# Recognition of FlhD by a helical minibinder

The target is the flagellar transcriptional regulator FlhD: MDTQDIVSEISELNLTYLMLAQQMLAKDRDAALFRLGISEELADILLTMSPAQIVKLASTNMLLCRFRFDDHAILGLVTQPHRDKGLQQSQMSILLARQAVEQIN

The starting binder: SKKEEEFERILKGFSPAQLVEAFNIGLERFQANFDSPDLGLLEKIYANIVIISRVILEKFEKEGLDPYFIIFVKKSLKVFSRLLKRIRAALQ

Predicted starting complex, target first:
Amino acid sequence: MDTQDIVSEISELNLTYLMLAQQMLAKDRDAALFRLGISEELADILLTMSPAQIVKLASTNMLLCRFRFDDHAILGLVTQPHRDKGLQQSQMSILLARQAVEQIN
Amino acid sequence: SKKEEEFERILKGFSPAQLVEAFNIGLERFQANFDSPDLGLLEKIYANIVIISRVILEKFEKEGLDPYFIIFVKKSLKVFSRLLKRIRAALQ
């Protein structure tokens, strides 16, 4: 397996992510900050990046991509009458997802 | 395979939040191992991401998840399907 081919595929993913992140931030900055899980400083940089700068950043051997949970699930945890149970269910669901991914070998 | 069928069955029972988390964990494992010499491990990592991506799109493409995330999952499915095909050929 050629490492350069993998890096090329990583770059394709990174480019898609960065373009989507810019679109998300331009449409609704606060929602995008939550869903991307990035700082306000990074968001301001992403919003001002030119297409050439995005292509250059995408050309790395590191996967840049990050998405957060649905904000409705988090809001539900805060507004539930039994918020401790909702928090436990969210933590359990994260644990179960991690176990499923890590244990299938 | 039987392990892949079991994994897919488990994922089909997941909520949107669980599927997003599984997808993020799959990418995390990929990043941690992208240059690993263990082709069997890489094949499992790529296959998991493909299966997770497919389940997300089957269940939630039209509703229930952020449309920007769905666009990214579609791209991920394409990328990791190519990687999976190539590594399976190398393992023959």

The binder's helix 4 lies along the target's N-terminal helix, its helices 1 and 2 meet the target's C-terminal helix, and helix 2 also reaches the target loop around Leu63. None of these binders has been made or assayed; all structures and binding effects are predictions.

## The edges of the site

The first variant is L39Q/Y46K/L83N/I87M. Binder Leu83 rests on target Ile6 and Glu9, and Ile87 on target Met1; binder Leu39 and Tyr46 graze the same end. The model indicates a much weaker interface, with no dependable placement. Polar replacements probably suit this greasy patch poorly.

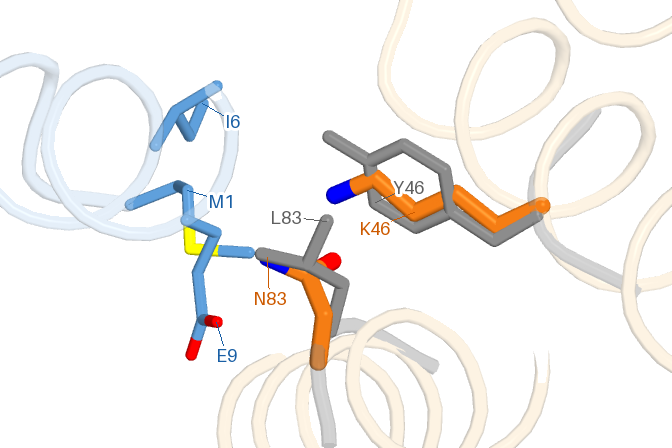
L83N and Y46K overlaid on the earlier pose by target Met1, Ile6 and Glu9, with old side chains gray, new ones orange and target residues blue. The close-ups each come from a single predicted structure, whose polar contacts are dashed; the text counts only contacts that most of the models share.

Y68H/I87K changes the binder tyrosine lying against target Met24 and Lys27, and the isoleucine on target Met1. Predicted binding worsens sharply, and the pose becomes uncertain. Both mutations reduce hydrophobic cover for a methionine, which may explain the loss.

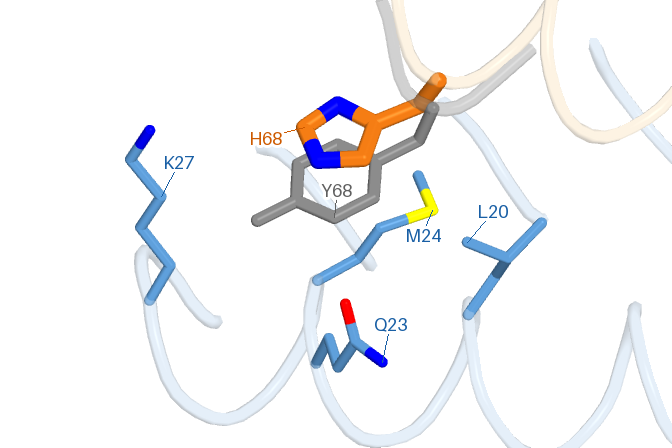
Y68H overlaid on the earlier pose near target Met24 and Lys27.

In F7A/A17K, the original phenylalanine covers target Ala100, Val101 and Ile104, while the alanine brushes target Phe69. Relative to the starting design, the computed interaction is far weaker. Binder Lys17 gains a salt bridge to target Asp70, but Ala7 reaches only target Ile104, and helix 2 loses contacts with target Ser93 and Val101. The new ion pair apparently cannot repay the lost packing.

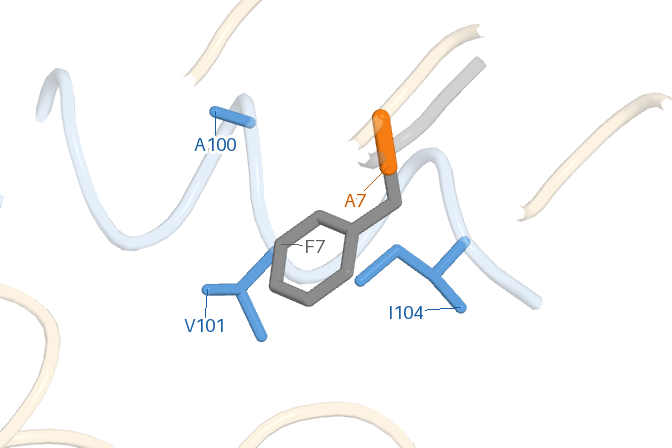
F7A beside target Ala100, Val101 and Ile104.

## The middle of helix 2

I25V/K44P/F69L/F80Y alters binder residues that touch, respectively, target Ala97, Arg98 and Val101; Asn105; Phe67; and Leu13. It is predicted to be a much poorer binder, with no settled position. Proline may disrupt helix 3, though any of the mutations could contribute.

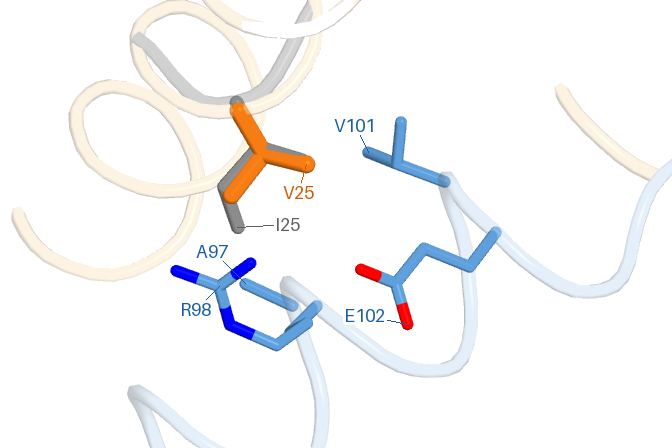
I25V overlaid on the earlier pose near target Ala97, Arg98 and Val101.

V20K/N24S replaces a binder valine with no steady target contact and an asparagine that skims target Phe67. Modelled engagement wanes drastically, leaving no reliable pose. Such faint starting contacts do not explain the result.

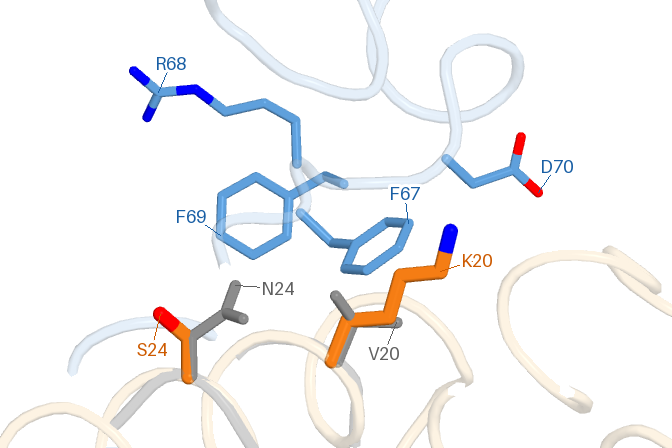
V20K and N24S overlaid on the earlier pose along target Phe67 to Asp70.

I25V/V50L shortens the isoleucine on target Ala97, Arg98 and Val101, and enlarges a binder valine lacking steady target contact. Predicted binding improves, and this becomes the working design. Binder Val25 keeps target Arg98 and Val101, while Leu50 stays off the interface. Binder Gln18 adds a hydrogen bond to the target's Ser93 backbone and contact with its Ala97, and binder Val20 meets target Arg68. Binder Phe7 and Asn48 release target Ala100 and Val101, respectively. Helix 2 may seat better, though neither mutation can be credited alone.

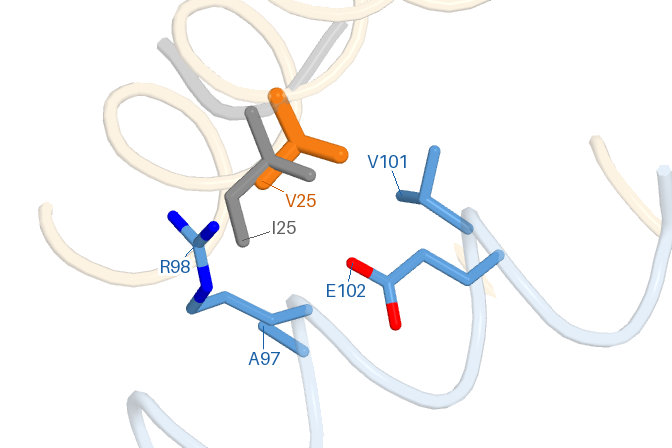
I25V beside target Ala97, Arg98 and Val101.

## Aromatic contacts and the start of helix 2

V25Q/F30M/F72G/K75M involves binder Phe72, nested among target Leu13, Thr16, Tyr17, Leu20, Cys65 and Phe67. Binder Val25 touches target Arg98 and Val101, Phe30 covers target Ile6, Ile10 and Leu63, and Lys75 pairs with target Glu12. The model reports a greatly weakened interface and cannot place the binder securely. Glycine would empty the pocket and methionine remove the salt bridge, both plausible costs.

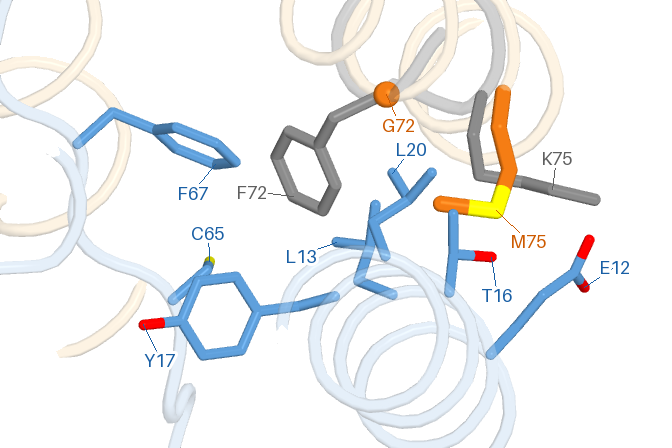
F72G and K75M overlaid on the earlier pose near target Glu12, Leu13, Tyr17 and Phe67.

In S15T/A17S/N33Y/A47I, only the original Ala17 touches the target, lightly, at Phe69 and Ile94. Computed binding improves, and these mutations join the working design. Binder Thr15 and Ser17 both hydrogen-bond to target Asp71, Ser17 through its backbone too, and Ser17 leans on target Phe69. Binder Tyr33 and Ile47 make no steady target contact, and Val79 loses target Glu12. Small hydroxyl groups suit a carboxylate and probably account for the gain, though they are not tested separately.

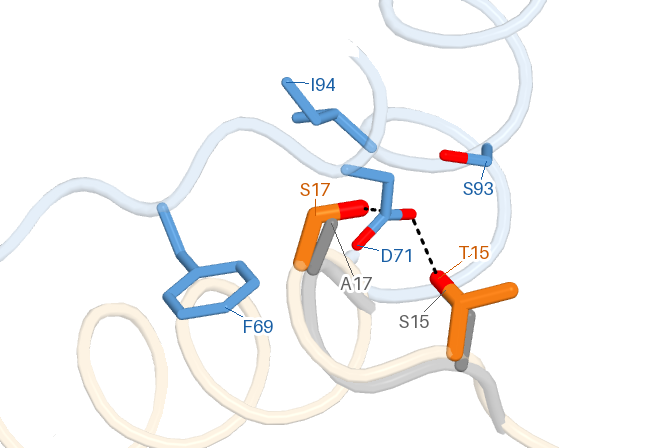
S15T and A17S near target Phe69 and Asp71.

## Between the target's loop and C-terminal helix

N24H/V25I restores isoleucine against target Arg98 and Val101 and replaces the binder asparagine that now touches target Arg66 and hydrogen-bonds to the Phe67 backbone. Relative to the working design, the predicted interaction is much weaker, with no trustworthy pose. Both larger side chains may crowd a close fit.

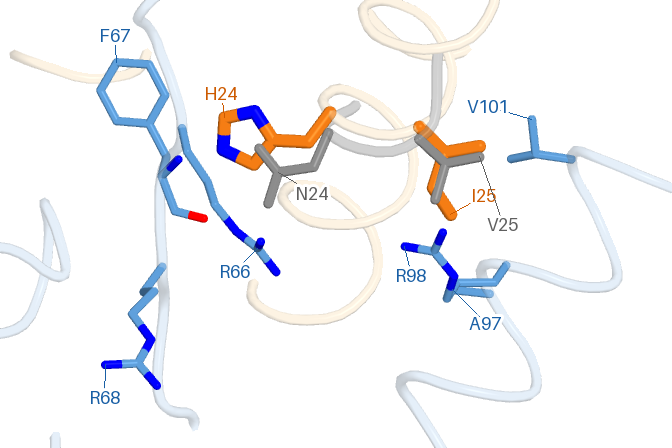
N24H and V25I overlaid on the earlier pose near target Arg66, Phe67, Arg98 and Val101.

Q18L/K44L/L83F/A90S replaces the glutamine bonded to target Ser93, the leucine on target Ile6 and Glu9, and residues grazing target Asn105 and Met1. The prediction is a far worse binder. The pose shifts: binder Leu18 meets target Met92, Leu44 meets target Ala100 and Gln103, and Phe83 adds target Met1. Binder Phe7 and Phe14, however, lose target Val101, Ile104 and Ala97. The added hydrophobic contacts seem to displace better ones.

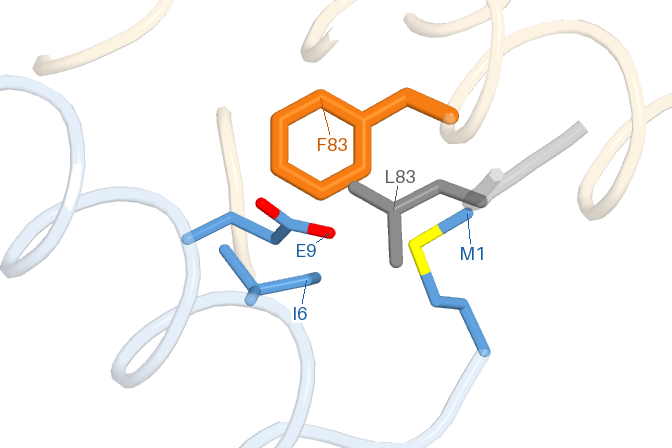
L83F beside target Met1, Ile6 and Glu9.

E21F/E28Q/F30Y/L83G changes both binder glutamates paired with target Arg98, and two residues covering target Ile6. Predicted engagement falls steeply, and no clear arrangement emerges. Leaving the arginine without its acidic partners while disturbing the hydrophobic patch is a likely cause.

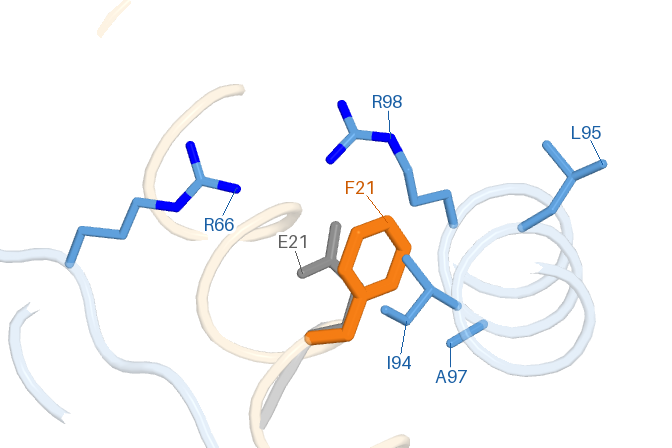
E21F overlaid on the earlier pose near target Ile94, Ala97 and Arg98.

F14W/F69D replaces binder phenylalanines lying on target Ala97 and Ala100, and on target Phe67. Binding is much reduced in the model, and placement is doubtful. Tryptophan may be too bulky, and aspartate is costly to bury against an aromatic ring.

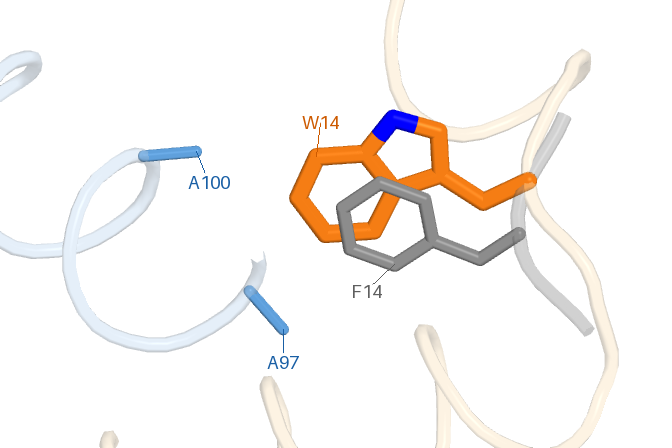
F14W overlaid on the earlier pose by target Ala97 and Ala100.

## Salt bridges and their surroundings

A22Y/K75Q alters an alanine just touching target Ala97 and Val101, and the lysine paired with target Glu12. The model finds a severely weakened interface without a definite pose. Tyrosine may lack room, and glutamine cannot supply the charge.

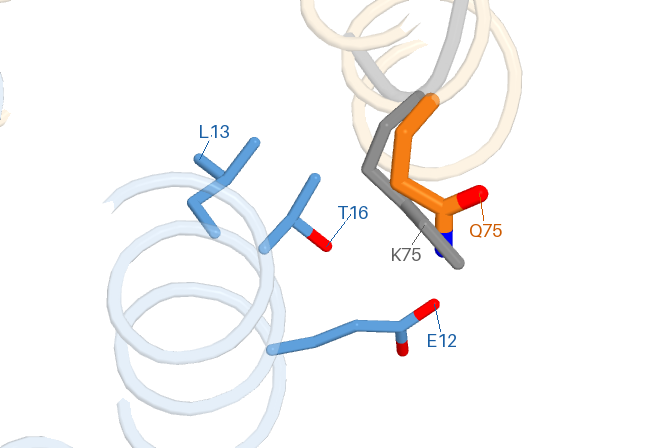
K75Q overlaid on the earlier pose near target Glu12 and Thr16.

E21P/S76A replaces a glutamate that lies on target Ile94 and Ala97 and pairs with Arg98, and a serine skimming target Leu13. Predicted binding worsens. Binder Pro21 touches target Phe69 and Ile94 but forfeits the salt bridge, while Ala76 behaves like the serine. Binder Val79 regains target Glu12, but Thr15 and the Ser17 backbone lose their hydrogen bonds to target Asp71. Proline may distort the start of helix 2.

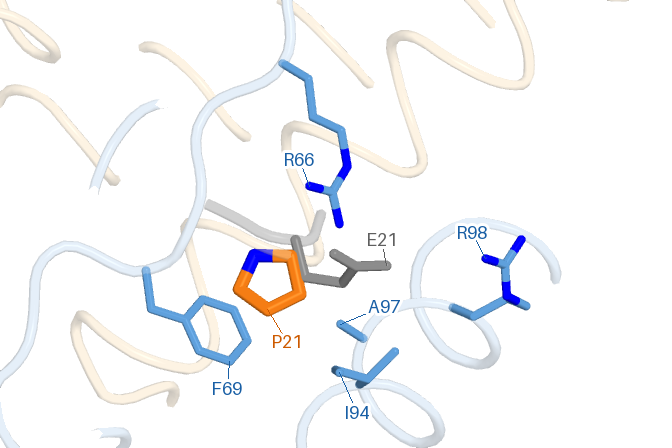
E21P beside target Phe69, Ile94 and Arg98.

In R29H/Q31K/L65M/K75P, the original Gln31 hydrogen-bonds to the target's Leu63 backbone, Leu65 touches target Phe69, Lys75 pairs with target Glu12, and Arg29 brushes target Val101 and Asn105. The computed interaction is far weaker than the working design's, and the pose is unresolved. Proline removes a charge and may also kink helix 4.

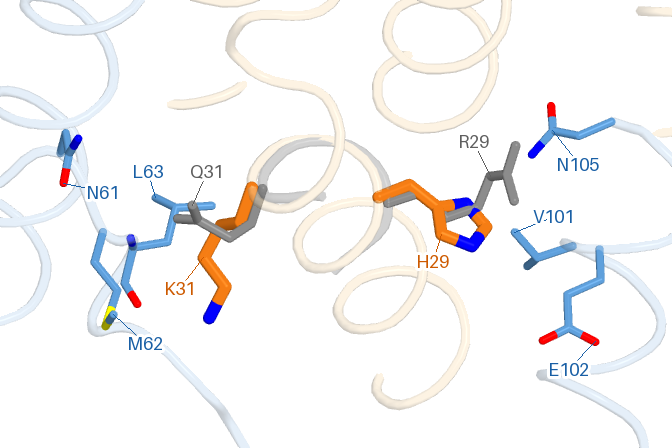
Q31K and R29H overlaid on the earlier pose near target Leu63, Val101 and Asn105.

K44F/F72V/L83R/R86E changes the lysine grazing target Asn105, the phenylalanine in the target's Leu13 pocket, the leucine on target Ile6, and the arginine paired with target Asp5. This is predicted to be a much worse binder, with no credible placement. Valine probably underfills the pocket, and glutamate would repel the aspartate.

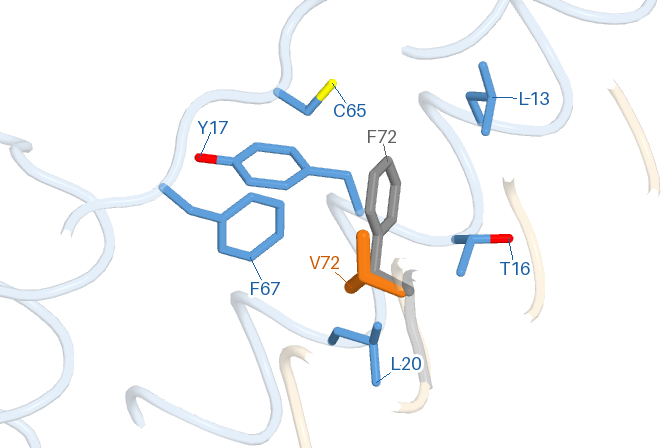
F72V overlaid on the earlier pose among target Leu13, Tyr17, Leu20 and Phe67.

## What FlhD asks of a binder

The best design carries S15T/A17S/I25V/N33Y/A47I/V50L and is predicted to bind far better than the start, in a confidently modelled complex: SKKEEEFERILKGFTPSQLVEAFNVGLERFQAYFDSPDLGLLEKIYINILIISRVILEKFEKEGLDPYFIIFVKKSLKVFSRLLKRIRAALQ

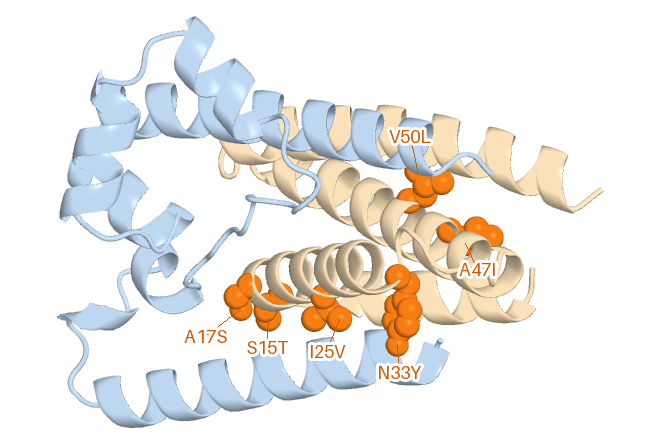
The final complex, with the target pale blue, the binder pale orange and side chains differing from the start as orange spheres.

Because every variant combines mutations, individual preferences remain inferences. The predictions favor broad hydrophobic coverage: binder Phe72 in the pocket by target Leu13 and Tyr17, binder Phe30 and Leu83 over target Ile6, and binder Phe7 and Phe14 along the target's C-terminal helix, with a compact valine at binder position 25.

They also favor matched polar groups: small hydroxyl residues at binder positions 15 and 17 for target Asp71, acids at 21 and 28 for target Arg98, and bases at 75, 82 and 86 for target Glu12, Glu9 and Asp5. Binder Gln18, Asn24 and Gln31 supply amides that bond to the target backbone. The predictions disfavor shrinking the aromatic anchors, putting charge on hydrophobic patches, removing salt bridges, crowding helix 2 and introducing proline within helices.